The target is an archaeal transcription elongation factor, or possibly one domain of it.

Target sequence: MGRKRRKIIKRTPRPFPKVFSCPLCGATAVRVVHEKKSETATVTCGNCNASAEIPWYPAYSEVDVYTKWYDIVTRGEKPVEAGQG

Starting nanobody, numbered sequentially along the chain: DVQLVESGGGLVQPGGSLRLSCAASGRGASLYIMGWFRQAPGKEREFVVAIIWGGRTYDAVSLEGRFTISRDNAKNTVYLQINSLRPEDTAVYYCASSNRVRYYDYDTESAFQYWGQGTLVTVSS

Folding the sequences together gives this model.
Amino acid sequence: MGRKRRKIIKRTPRPFPKVFSCPLCGATAVRVVHEKKSETATVTCGNCNASAEIPWYPAYSEVDVYTKWYDIVTRGEKPVEAGQG
Amino acid sequence: DVQLVESGGGLVQPGGSLRLSCAASGRGASLYIMGWFRQAPGKEREFVVAIIWGGRTYDAVSLEGRFTISRDNAKNTVYLQINSLRPEDTAVYYCASSNRVRYYDYDTESAFQYWGQGTLVTVSS
């Protein structure tokens, strides 16, 4: 109980945008950007310029968008995802 | 800045086979999707087949599996094996590619950023 009062201090908190590894070129240079109220998010690799527009849903995070893009690039994606069940 | 160079076109007899190659070079040549379109005389350019970086392929159903695509990611090169050639396969074959994912959009020209100059395949009767 008492040990929860101590805050763990992380080294130099830097609020960087999340950056992901690119499956095409291998660089850690992929960013996901979602503009408020947009129905899509944009994935872009800063090294090889790979990109995508991925549907955004209210419960999504940047990692969900990145994972969807990663799956499309590496395994392909089924065209029907909505309305099934 | 990505350049695509096709090779392997030529004159063949009906029932023959041909292998086309397309090499990508330049910055960004690690391409998400590579594929082939063709344009017969007097017709619109049509989708033939494509392959994504991970190896999954998509083909036009009307071609009945006579067209097989493969890629060598280390060489940034895609290959098209065309078997059982018919006179109606006579066309200019274009290599196309993209680093851009367009959701559900792999068999239209708008899905592809980069295009080769084309290589002519003639099947003489």

All structures and binding effects described here are computed predictions, and none comes from a measurement.

## Round 1: G54A

Computationally, the binder carrying G54A binds less favorably than the starting design, which remains the reference. Gly54, in the binder's CDR2, forms a main-chain hydrogen bond with target Val73. With alanine there, the model cannot place the binder reliably. Glycine allows close approaches and unusual backbone angles, so even a methyl group may be hard to accommodate in the loop as it stands.

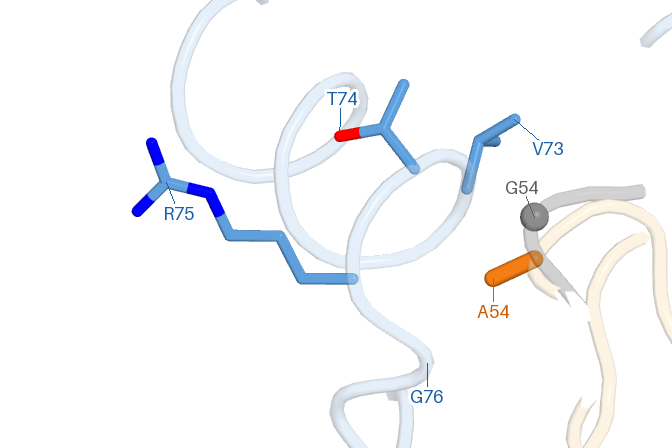
G54A near target Val73, Thr74, Arg75 and Gly76, with the old side chain in gray, the new one in orange and target residues in blue. These views use one predicted model apiece and draw its polar contacts as dashes; the text follows the consensus of the predictions, so the two can differ.

## Round 2: V101L

The modelled interface after V101L is less stable, and the replacement is dropped. Val101, in CDR3, pairs its backbone with target Ser51 and rests against target Ala52, Trp69 and Ile72. The leucine variant has no dependable binding geometry. Both residues are hydrophobic, so shape probably decides: valine is compact and suits an extended backbone, whereas leucine reaches farther and may crowd the site.

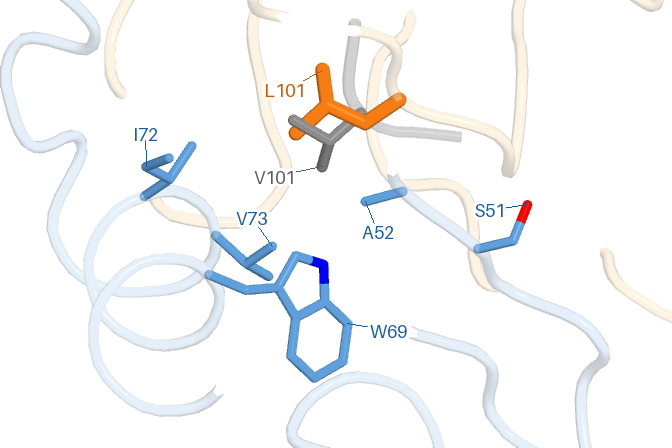
V101L with target Ser51, Ala52, Trp69, Ile72 and Val73.

## Round 3: G54D/N99L

Predicted affinity after G54D/N99L is greatly reduced, and neither replacement is kept. In the reference, CDR3 residue Asn99 hydrogen-bonds to the backbone of target Cys48, touches Ala50 and pairs its own backbone with Ser51. Leucine has no side-chain hydrogen-bonding group, while aspartate adds bulk and charge where binder Gly54 meets target Val73. No convincing complex emerges, and either change could be responsible.

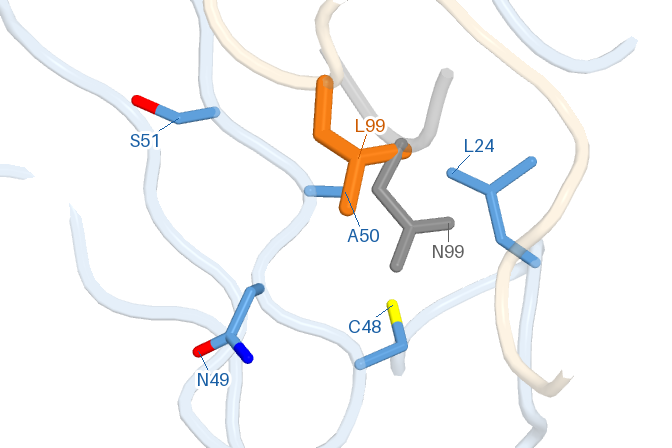
N99L with target Leu24, Cys48, Asn49, Ala50 and Ser51.

## Round 4: R56L

Where R56L is made, predicted affinity is essentially preserved, and the reference stays unchanged. Arg56, in CDR2, only grazes target Arg75 and Gly76. Leucine settles against Gly76, while binder Val101 loses its contact with target Trp69. The gain and loss may offset each other, and the positive charge at position 56 appears dispensable at this stage.

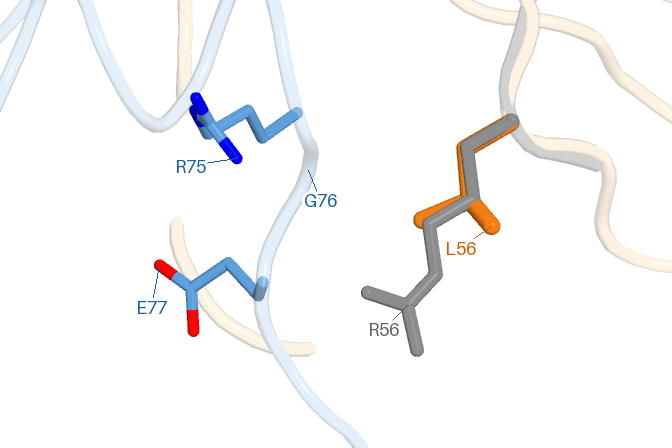
R56L with target Arg75, Gly76 and Glu77.

## Round 5: G54N

The model says G54N greatly weakens the interface, so glycine stays. Its backbone bond to target Val73 gives way to an uncertain placement of the binder. Asparagine often substitutes for glycine in tight turns, so the result suggests that room for the side chain, next to the end of the target's helix, may matter more than backbone angles alone.

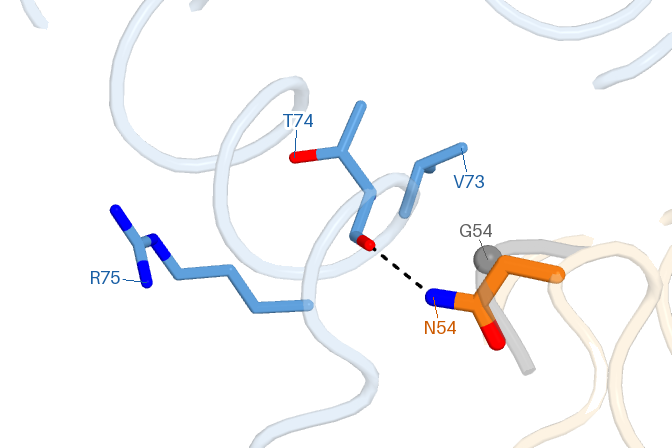
G54N with target Val73, Thr74 and Arg75.

## Round 6: Y32V/R100D

The binder with Y32V/R100D is a weaker predicted hit than the reference and is set aside. The ring of CDR1 residue Tyr32 covers target Ile72 and Val73, a hydrophobic patch that valine may be too short to reach. Aspartate reverses the charge of CDR3 residue Arg100, which only brushes target Ser51. The variant finds no well-defined position on the target, and the two effects cannot be separated.

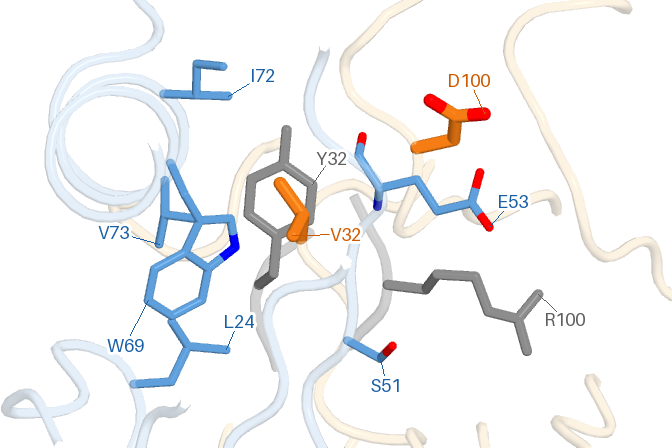
Y32V/R100D with target Leu24, Ser51, Glu53, Trp69, Ile72 and Val73.

## Round 7: Y103S

In the calculation, the binder carrying Y103S binds more favorably and becomes the reference. Tyr103, in CDR3, lies against target Pro55 and Ile72, whereas serine makes no persistent contact. Its neighbor, binder Tyr104, now reaches target Lys78. Removing the bulky ring may let the loop settle more comfortably, a reminder that a residue can touch the target without being the best choice for its position.

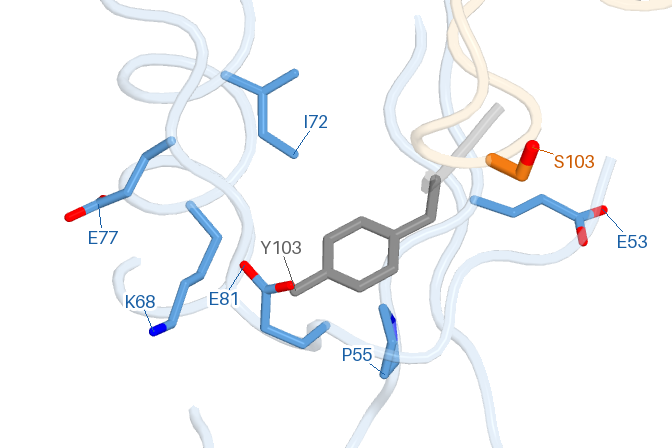
Y103S with target Glu53, Pro55, Lys68, Ile72, Glu77 and Glu81.

## Round 8: L31K

The interface after L31K is predicted to be less stable, and leucine is retained. In CDR1, Leu31 barely reaches target Leu24, while lysine makes fuller contact with it, presumably through its aliphatic stem. Binder Arg100 also moves against target Ser51, but the backbone bond between binder Gly54 and target Val73 disappears. That loss plausibly outweighs the added packing.

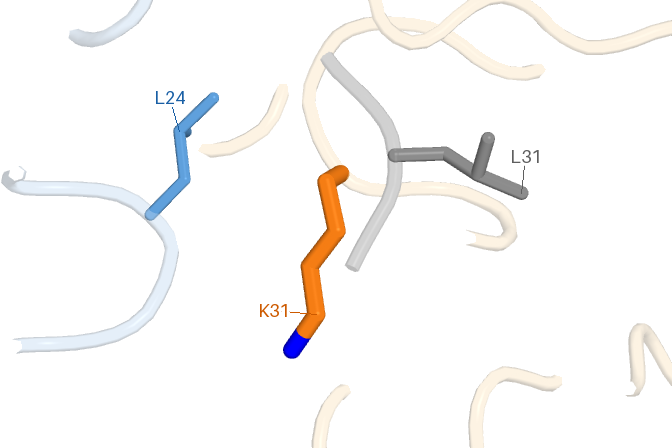
L31K with target Leu24.

## Round 9: I52R

Computed affinity after I52R falls sharply, and the replacement is discarded. Ile52, in CDR2, leans on target Arg75, and with arginine in its place the model cannot settle on a binding mode. A long cationic side chain would face Arg75, with target Lys78 also nearby, so repulsion and crowding are both reasonable explanations.

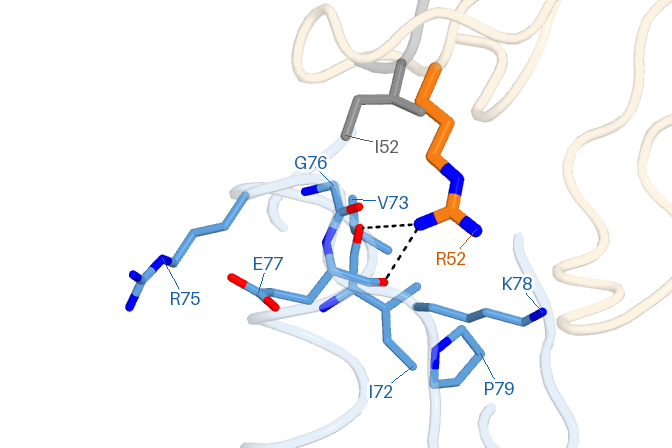
I52R with target Ile72, Val73, Arg75, Gly76, Glu77, Lys78 and Pro79.

## Round 10: R56P/R100I

Where R56P/R100I is made, predicted affinity drops steeply, and the reference stands. By now binder Arg56 hydrogen-bonds to the backbone of target Gly76. Proline cannot donate such a bond and constrains the CDR2 backbone, while isoleucine removes the charge of binder Arg100, still only lightly in touch with target Ser51. The complex is poorly defined, and the loss cannot be assigned to either replacement alone.

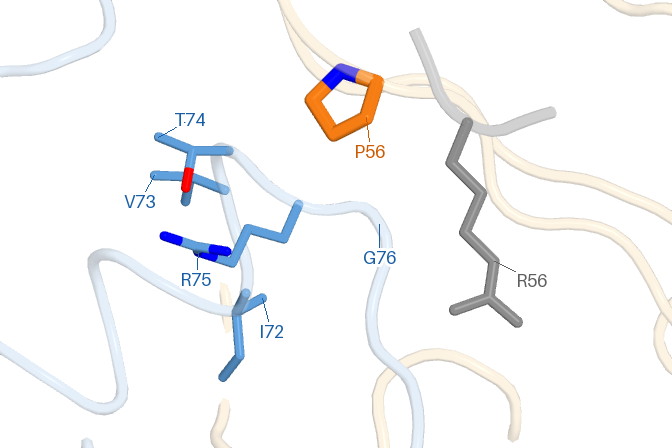
R56P with target Ile72, Val73, Thr74, Arg75 and Gly76.

## Round 11: W53Y/G54A

The model says W53Y/G54A strengthens the interface, and both replacements enter the reference. In CDR2, Tyr53 keeps the contacts that tryptophan makes with target Leu24 and Val73. Ala54 gives up glycine's backbone bond to Val73 and rests against target Arg75, which binder Ile52 no longer contacts. Binder Val101 gains a contact with target Pro79.

G54A alone is unfavorable in round 1, so its surroundings evidently matter. The smaller ring at position 53 may let the loop shift enough to house the methyl group, although Ser103 is also new since that round.

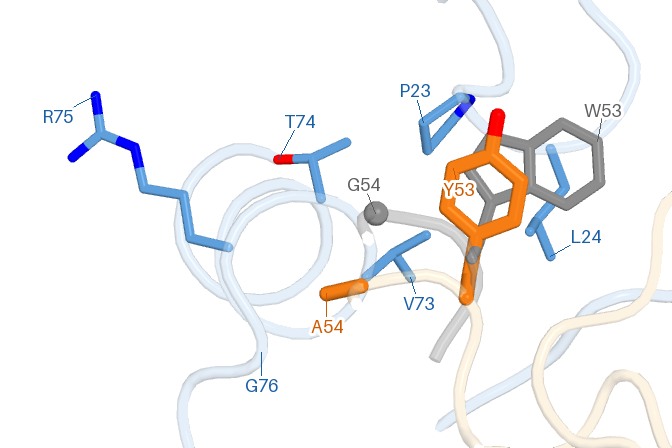
W53Y/G54A with target Pro23, Leu24, Val73, Thr74, Arg75 and Gly76.

## Round 12: R100N

The binder with R100N is a far weaker predicted hit, so arginine stays. Arg100 hardly touches target Ser51, yet the asparagine variant cannot be placed with any certainty. The contacts do not explain this. Arginine may support the shape of CDR3 or offer longer-range attraction to target Glu53, and either role would fit the poor results of the pairs containing aspartate or isoleucine here.

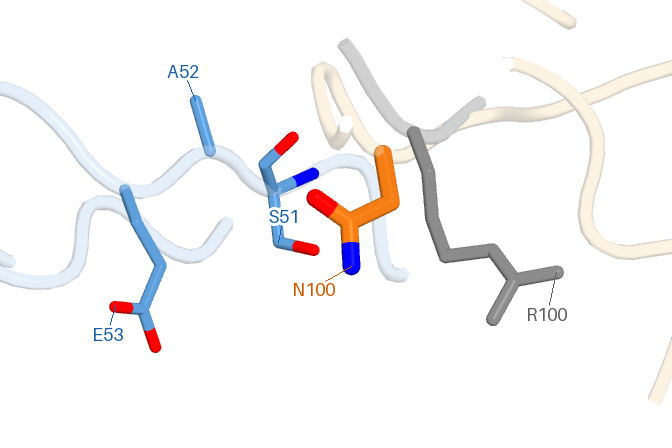
R100N with target Ser51, Ala52 and Glu53.

## Round 13: S30G/N99L

Computationally, the binder carrying S30G/N99L binds much less favorably and is not carried forward. Ser30, in CDR1, touches target Leu24 and hydrogen-bonds to its backbone, whereas glycine barely reaches it. Leu99 only skims target Cys48 through Ser51, without asparagine's bonds to Cys48 and Ser51. A new contact between binder Ile52 and target Gly76 does not compensate. Losing polar anchors in both loops is the likely cause, though their shares are unknown.

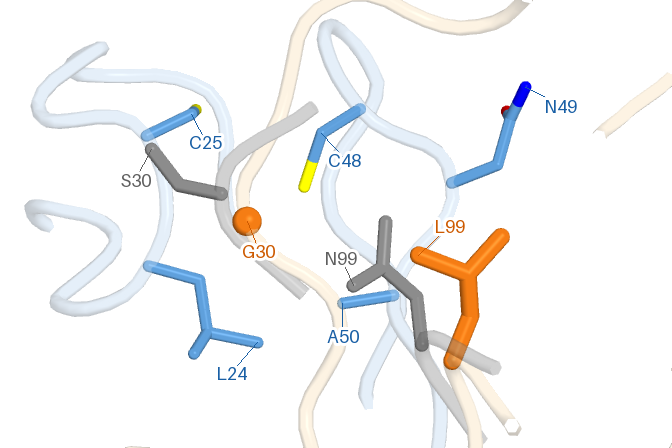
S30G/N99L with target Leu24, Cys25, Cys48, Asn49 and Ala50.

## Round 14: Y104E

The computed interface after Y104E is more stable, and this variant becomes the reference. Tyr104, in CDR3, no longer has a lasting target contact by this round. Glutamate lies close to target Glu81, a like-charge pairing that would ordinarily be unfavorable, so the contacts do not account for the gain. An effect on the loop's conformation, or on the overall charge facing a basic target, is possible.

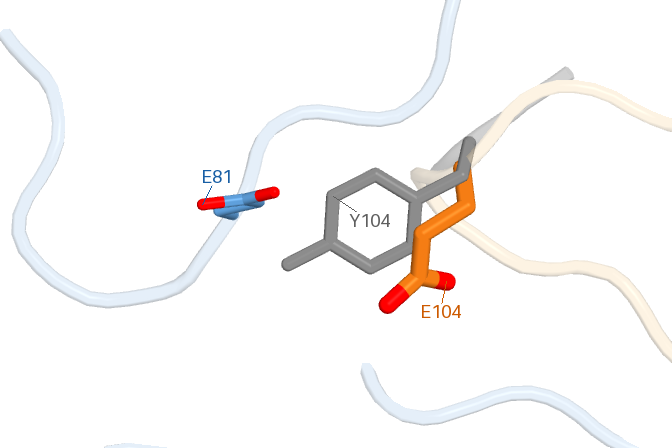
Y104E with target Glu81.

## Round 15: A54G

Predicted affinity after A54G is much reduced, and alanine is kept. Ala54 sits against target Arg75, but the restored glycine only grazes Val73 and Thr74 and does not recover its original backbone bond. Binder Ser30 and Arg56 gain contacts with target Cys25 and Gly76, respectively, while binder Val101 and Ser103 lose theirs with target Pro79 and Glu81. This round isolates alanine's value in the present setting, where its methyl group seems to help seat the binder as a whole.

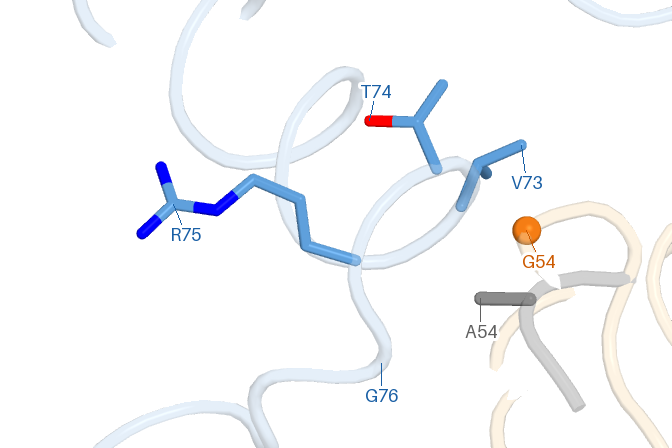
A54G with target Val73, Thr74, Arg75 and Gly76.

## Round 16: N99H

Where N99H is made, modelled affinity declines markedly, and asparagine remains. Histidine preserves the hydrogen bond to the backbone of target Cys48 and lies against Cys48, Asn49 and Ala50, but the main-chain pairing with Ser51 is lost. Leucine also lacks that pairing in round 13, which suggests that bulkier side chains here displace CDR3 from the target's strand.

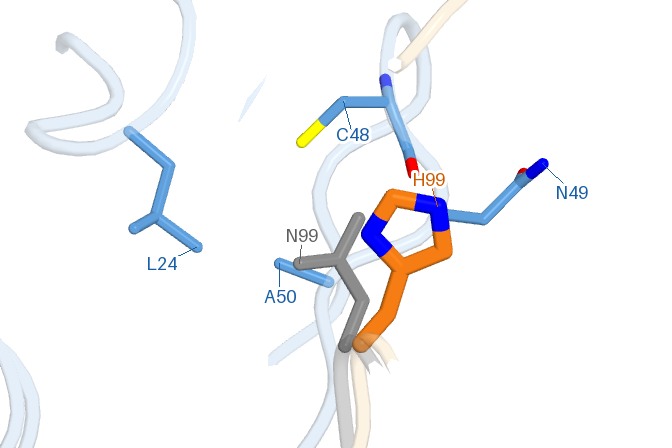
N99H with target Leu24, Cys48, Asn49 and Ala50.

## The resulting design

The best design carries W53Y/G54A/Y103S/Y104E. It is predicted to bind far better than the starting nanobody, with moderate confidence in the modelled interface.

Final sequence: DVQLVESGGGLVQPGGSLRLSCAASGRGASLYIMGWFRQAPGKEREFVVAIIYAGRTYDAVSLEGRFTISRDNAKNTVYLQINSLRPEDTAVYYCASSNRVRSEDYDTESAFQYWGQGTLVTVSS

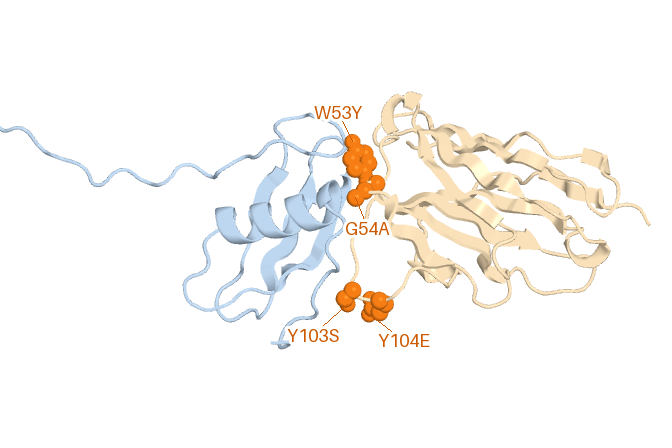
The whole final complex, with the target in pale blue, the binder in pale orange and the side chains that differ from the start as orange spheres.

## What the target asks of a binder

The predictions favor a CDR3 that pairs its backbone with the target's strand at Ser51 through Asn99 and Val101. Position 99 suits a small amide that also bonds to the backbone of target Cys48. Position 101 suits a compact, branched hydrophobe against target Ala52, Ile72 and Pro79. Arg100 between them is worth keeping despite its slight contact. Serine at 103 and glutamate at 104 are preferred to tyrosines, although the reason for glutamate is unresolved.

In CDR1 and CDR2, the favored design covers target Leu24, Ile72 and Val73 with the rings of Tyr32 and Tyr53, and uses the small, polar Ser30 to bond to the backbone of Leu24. With Tyr53 in place, position 54 prefers alanine against target Arg75, so these neighbors are best chosen together. Binder Arg27 touches target Asn47, and Arg56 bonds to the backbone of target Gly76, though leucine is tolerated at 56 in the starting design.

The predictions argue against larger side chains at binder positions 99 and 101, arginine at 52, lysine at 31 and asparagine at 54. More generally, they disfavor extra side-chain contact that comes at the cost of the backbone pairing with target Ser51.